# Edits to a minibinder against a Phytophthora RxLR effector

The starting design is a 66-residue minibinder that rests two helices and their connecting loop against a mostly helical surface of its target, an RxLR effector protein from Phytophthora.

Starting design: SKRKLRKRLRKLKRRKRKLKKFHKRNRKAFKRAYSPRAFKNFEEAYEGEMADLKDQIAEVKRLLAQ

Target, possibly a single domain of the protein: MWAKNTHVVKSLVDTRKVAKAKKLYTQGASYHAFLKANISPEQLYRALDLERDMRNAMKFDGNWASLHNNPRFMIWRKYDTIWTGVQNKKMGVV

The predicted pose of the binder on its target:
């Protein structure tokens, strides 16, 4: 019960930002555009449907090459690094 | 038929065993090579796939017991 309710609430909260992230990605936007729109790495992960790719890598006996060759996963991975660095700067972490 | 159900049960159990081995072999390497957020997503995907396999195994066992 809790897990279903938490999932539903989380999905509704993220929907607008996920849609924005999808639009920015389709437009070929720079990482700066994602930062300016305050898109979190979780929202981008959902926008790019990367959980499906992660599950598929596991389903087919750990095909790590499929993730490393997946441009969407590599873009997400780069953005995660950039976003984290920006957030650390805002919080004064050196 | 029950013969087909037993064959499916063996196949599902083999998939479950392979998934457990994959996770055990790769968990530390993934945690070391990727960010904490990527590692969380890796663990969530494993838990989801394992849960799906466990549910399918339970359903086949239920059908075999009829």
């Amino acid at each position: 019960m809790w897990a279903k309710n938490t999932h539903v609430v989380k999905s509704l909260v993220d929907t607008r930002k996920v849609a924005k992230a999808k639009k920015l990605y389709t437009q070929g936007a720079s990482y700066h555009a994602f930062l300016k729109a305050n898109i979190s790495p979780e929202q981008l992960y959902r926008a790019l449907d990367l959980e499906r790719d992660m599950r598929n890598a596991m389903k087919f006996d750990g095909n790590w090459a499929s993730l490393h060759n997946n441009p969407r996963f590599m873009i997400w991975r780069k953005y995660d690094t950039i976003w984290t660095g920006v957030q650390n700067k805002k919080m004064g972490v050196v | 038929s029950k013969r087909k159900l037993r064959k499916r049960l063996r196949k599902l159990k083999r998939r479950k065993r392979k998934l457990k081995k994959f996770h055990k072999r790769n968990r530390k390497a993934f945690k070391r090579a990727y960010s904490p957020r990527a590692f969380k997503n890796f663990e969530e995907a494993y838990e989801g796939e394992m849960a799906d396999l466990k549910d399918q195994i339970a359903e086949v066992k239920r059908l075999l017991a009829q």

Binder residues L19, F22, F30, F42, A45 and Y46 cover a hydrophobic patch around target M54, M58 and W64. In the binder's loop, Y34 and S35 hydrogen-bond to target H68 and D80, respectively. Salt bridges link binder R25 to target D61, binder R37 to target D80, and binder E49 and D52 to target R55.

All structures and outcomes described here are computed predictions, plausible but not verified by measurement. Each design is made from and compared with the best one so far, called the template.

## N to D at position 41

Changing N to D at position 41 is predicted to weaken binding greatly. In the template, this residue of the second helix lies against target Y45. The edited binder cannot be placed reliably, so its contacts are unknown, although repulsion from nearby target E42 is a possible cause.

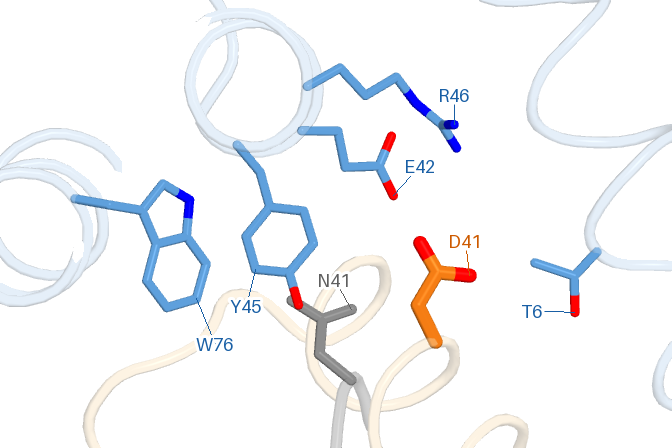
N to D at position 41, with the old side chain in gray, the new one in orange, and target residues, including E42, Y45 and W76, in blue. In every panel, a dashed line is a polar contact in that particular model; some don't hold up in repeat predictions, and the text doesn't count them.

## S to H at position 35

The predicted effect of S to H at position 35 is strongly negative. The loop serine hydrogen-bonds to target D80, and with histidine no dependable binding arrangement emerges. The ring may be too bulky to replace a small hydroxyl group.

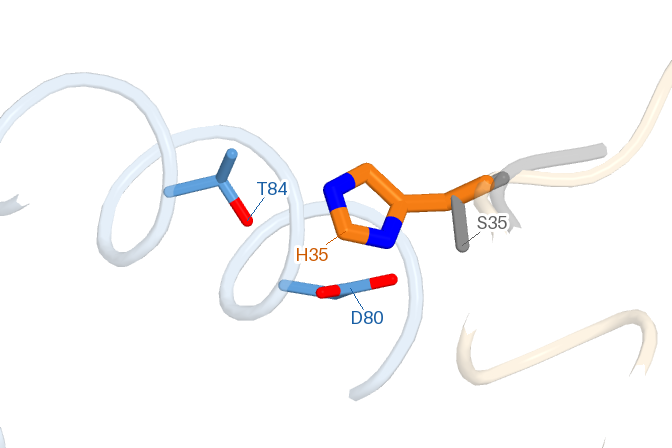
S to H at position 35, overlaid on the template's pose beside target D80 and T84.

## F to N at position 30

Editing F to N at position 30 is expected to reduce affinity. The phenylalanine extends from the first helix onto target M54 and W64, whereas asparagine makes no lasting contact. Binder Y34 also loses its hydrogen bond to target H68. New polar contacts elsewhere, including a salt bridge from binder K18 to target D61, apparently cannot make up for the lost packing.

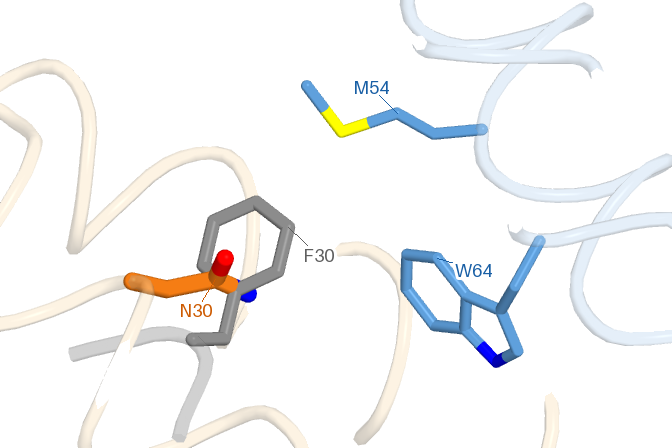
N replaces F at position 30, near target M54 and W64.

## N to W at position 41

With N to W at position 41, binding is predicted to weaken. Tryptophan keeps the contact with target Y45 and also reaches target E42 and W76. However, binder R37 stops packing against target D80, and binder E49 loses its salt bridge to target K59. The large indole may gain its contacts by disturbing the fit elsewhere.

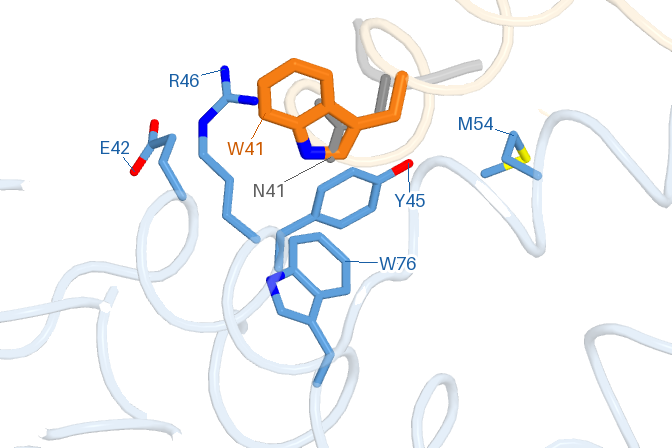
N to W at position 41, among target residues including E42, Y45 and W76.

## F to H at position 30

F to H at position 30 has a negative predicted effect. Histidine still meets target W64 but lacks phenylalanine's contact with target M54, and the salt bridge from binder E49 to target K59 disappears. Together with the asparagine result, this suggests that the site prefers a large nonpolar side chain.

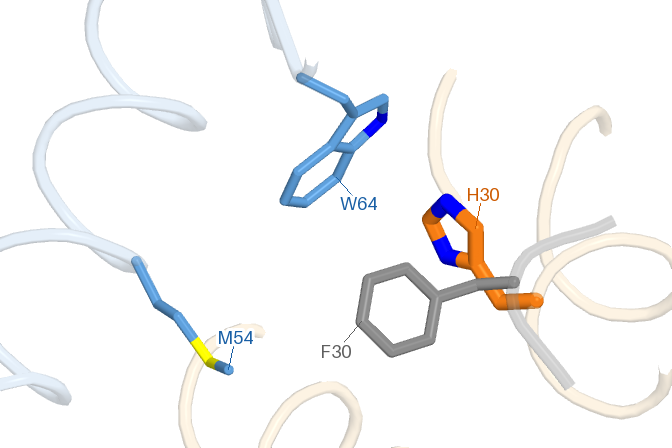
F to H at position 30, shown with target M54 and W64.

## E to A at position 49

A large drop in affinity is expected from E to A at position 49. The glutamate, in the second helix, lies along target R55 and K59 and pairs with their charges. Alanine has neither the reach nor the charge, which may explain why this design's placement on the target is uncertain.

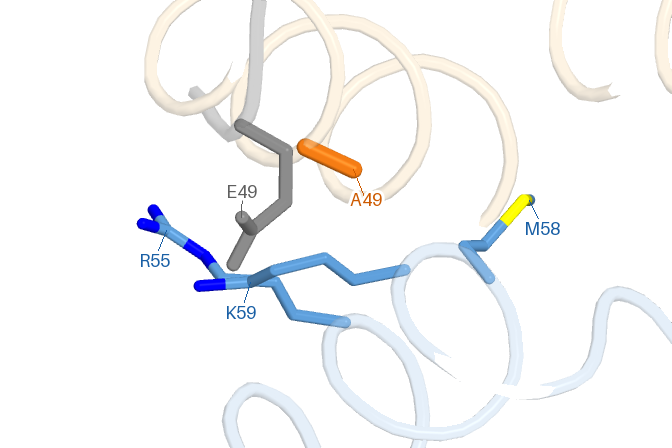
E to A at position 49, beside target R55, M58 and K59.

## F to T at position 42

The edit F to T at position 42 is predicted to weaken binding severely. From the second helix, the phenylalanine spans target M54, M58 and W64. The threonine design yields no trustworthy complex, probably because a short polar side chain cannot cover the middle of this hydrophobic patch.

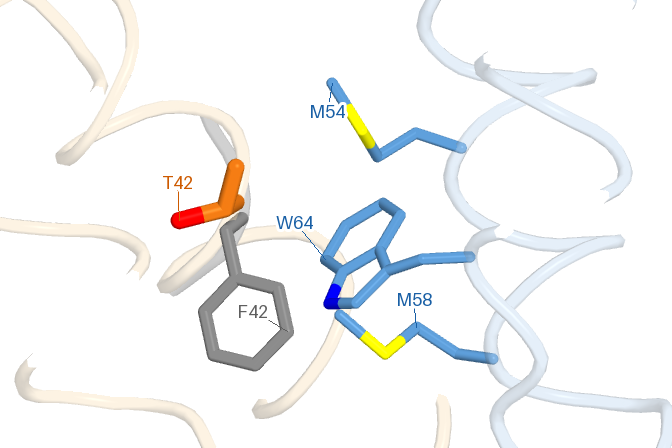
F to T at position 42, with target M54, M58 and W64.

## E to I at position 49

For E to I at position 49, the predicted effect is negative. Isoleucine stays against target R55 and K59 and adds target M58, but cannot form glutamate's salt bridges. Nonpolar packing seems to compensate only in part, consistent with a milder setback than alanine causes.

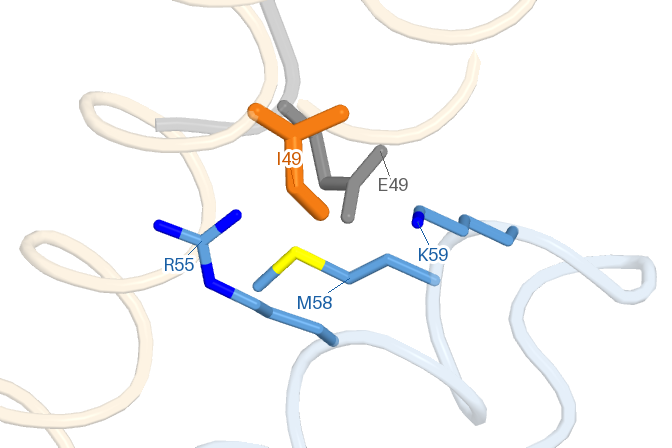
E to I at position 49, near target R55, M58 and K59.

## F to S at position 22

Changing F to S at position 22 is predicted to strengthen binding. The phenylalanine in the first helix rests on target M58, G62 and W64, and serine exchanges that packing for a hydrogen bond to target D61. A small polar group may suit this acidic target loop, though the benefit could also come from removing the ring. This design becomes the template.

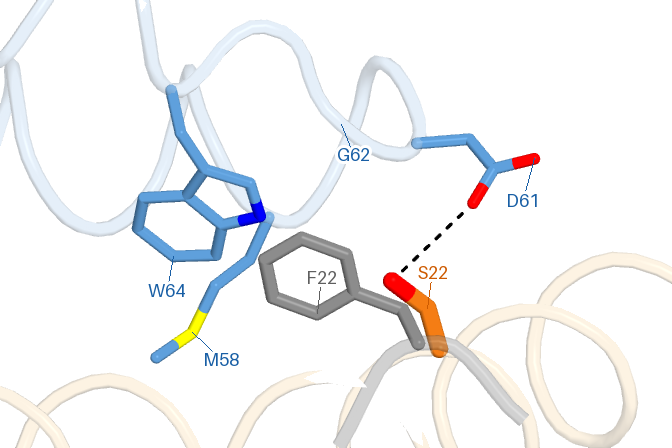
F to S at position 22, with target M58, D61, G62 and W64.

## N to Y at position 41

Editing N to Y at position 41 is expected to enhance affinity. Where asparagine meets only target Y45, tyrosine also lies against target E42 and W76. Binder A45 gains packing against target R55, while the hydrogen bond from binder S22 to target D61 and the salt bridge from binder E49 to target K59 are lost.

Tryptophan reaches the same target residues with the opposite outcome, so coverage alone is not the explanation. Tyrosine's shape may fit better, although the two edits are made on different templates. The template now carries S22 and Y41.

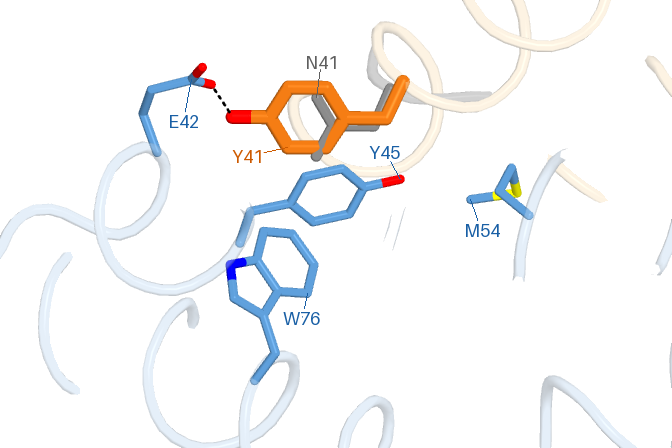
N to Y at position 41, among target E42, Y45, M54 and W76.

## E to D at position 49

The predicted effect of E to D at position 49 is strongly negative. Aspartate keeps the salt bridge to target R55 but no longer touches target K59, and binder A45 loses contact with target M58. Charge alone appears insufficient: the shorter side chain may force the helix to shift to make the same pairing.

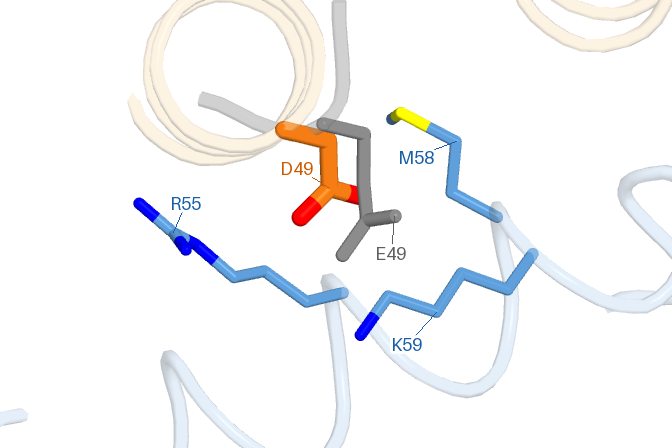
D replaces E at position 49, beside target R55, M58 and K59.

## E to Q at position 49

E to Q at position 49 is expected to reduce affinity. Glutamine rests against target R55 without a salt bridge and gives up the contact with target K59. Binder D52 also loses its bridge to target R55, although binder S22 gains a hydrogen bond to the backbone of target M58. Taken together, the edits here suggest that both length and negative charge matter.

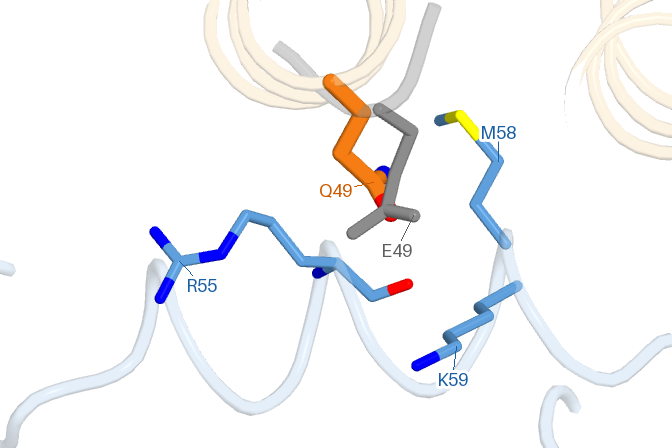
E to Q at position 49, shown with target R55, M58 and K59.

## R to N at position 37

With R to N at position 37, predicted binding is much weaker. The arginine, early in the second helix, lies against target P41 and W76 and forms a salt bridge with target D80. Asparagine offers only a hydrogen bond to that aspartate. Hydrogen bonds gained elsewhere, to target D61 and R77, apparently do not replace arginine's reach and charge.

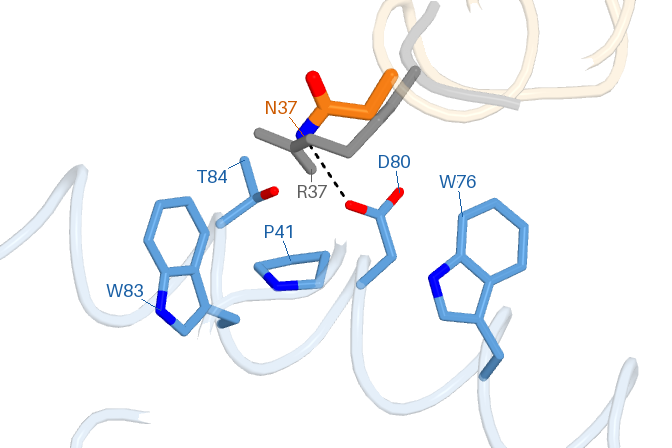
R to N at position 37, with target P41, W76, D80, W83 and T84.

## Y to K at position 41

Changing Y to K at position 41 leaves predicted affinity about the same. Lysine keeps the contact with target Y45, loses target W76 and forms a salt bridge with target E42. The charge pairing plausibly offsets the lost aromatic packing. The template retains tyrosine.

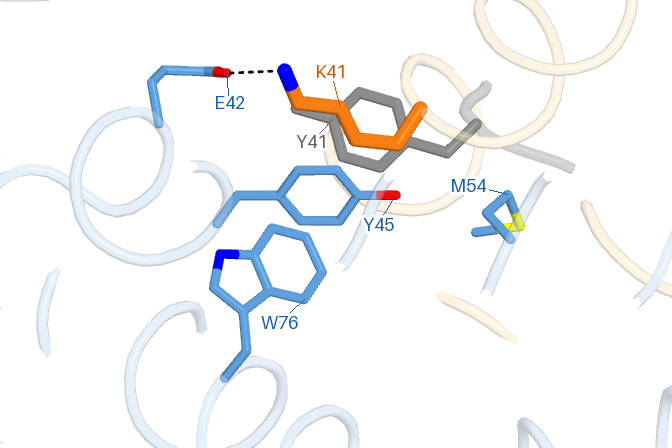
Y to K at position 41, near target E42, Y45, M54 and W76.

## Y to Q at position 34

The edit Y to Q at position 34 is predicted to weaken binding greatly. The loop tyrosine hydrogen-bonds to target H68 and sets its ring against target F73 and R77. Glutamine hydrogen-bonds to target H68 and R77 but lacks that packing, which suggests that the ring supplies much of this position's value.

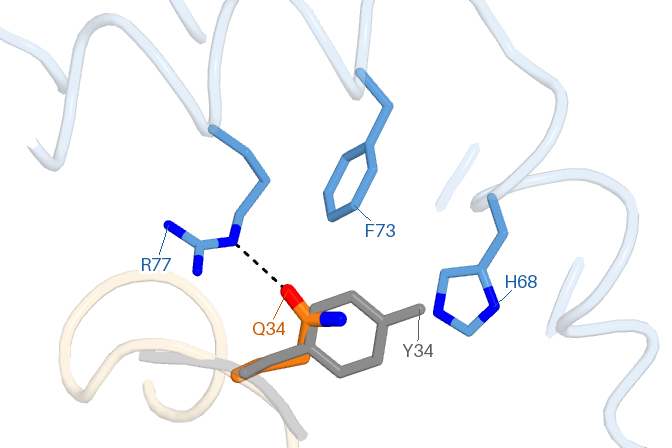
Y to Q at position 34, beside target H68, F73 and R77.

## Y to V at position 41

Affinity is expected to fall sharply with Y to V at position 41. Valine still touches target Y45 and W76 but not target E42. Binder R37 also loses contact with target W76, and binder A45 with target R55. A short, branched side chain may fit this helix poorly, and it lacks the polar tip that tyrosine and lysine share.

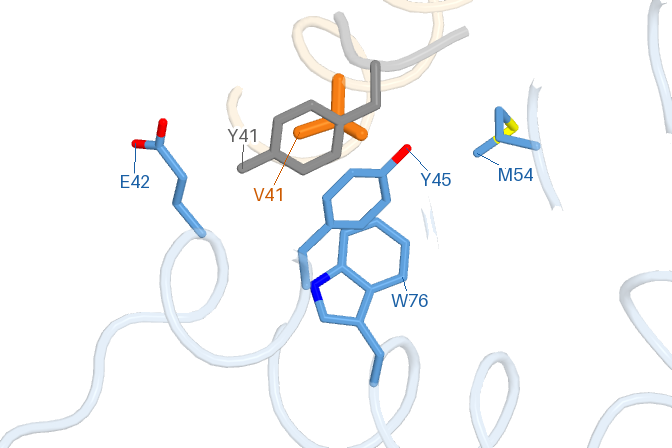
Y to V at position 41, with target E42, Y45, M54 and W76.

## Y to F at position 46

For Y to F at position 46, the predicted effect is neutral. Either ring extends from the second helix onto target M58, so the hydroxyl group seems dispensable. Tyrosine stays in the template.

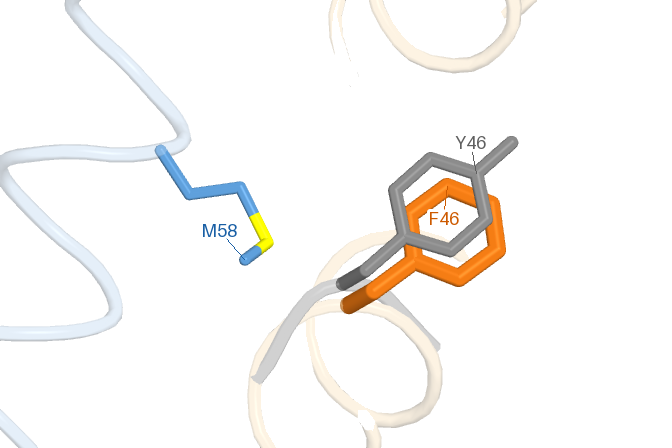
Y to F at position 46, next to target M58.

## F to S at position 22 with N to Y at position 41

The best design carries these two edits. Its interface is modelled with confidence, and it is predicted to bind much more strongly than the starting design. Binder S22 has no steady target contact in this complex, so its contribution remains unexplained.

Final design: SKRKLRKRLRKLKRRKRKLKKSHKRNRKAFKRAYSPRAFKYFEEAYEGEMADLKDQIAEVKRLLAQ

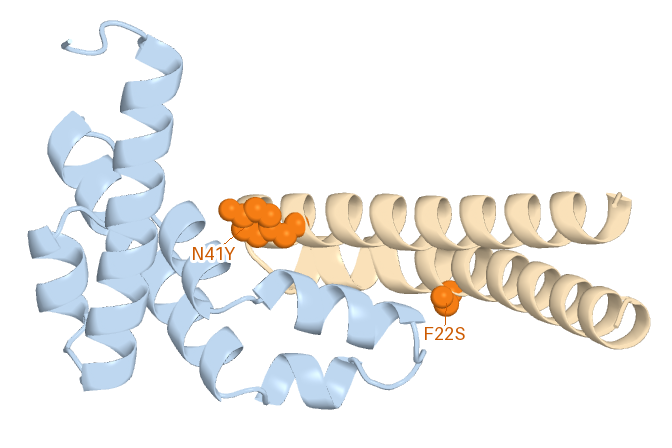
The final complex, with the target in pale blue, the binder in pale orange, and the edited side chains S22 and Y41 as orange spheres.

## What the predictions favor

The predictions favor large nonpolar rings at binder positions 30 and 42, over the patch formed by target M54, M58 and W64, with either Y or F at position 46. In the binder's loop, they favor tyrosine at 34, which combines packing with a hydrogen bond, and a small serine at 35. Long charged side chains suit the flanks: binder R37 against target D80, and binder E49 against target R55. Position 41 does best with tyrosine or lysine, which have polar tips and reach target E42 and Y45, while position 22 does better with serine than phenylalanine.

The same predictions argue against smaller polar residues at binder positions 30, 34, 37 and 42, histidine at 35, and aspartate, valine or tryptophan at 41. At position 49, they disfavor both shortening the glutamate and removing its charge.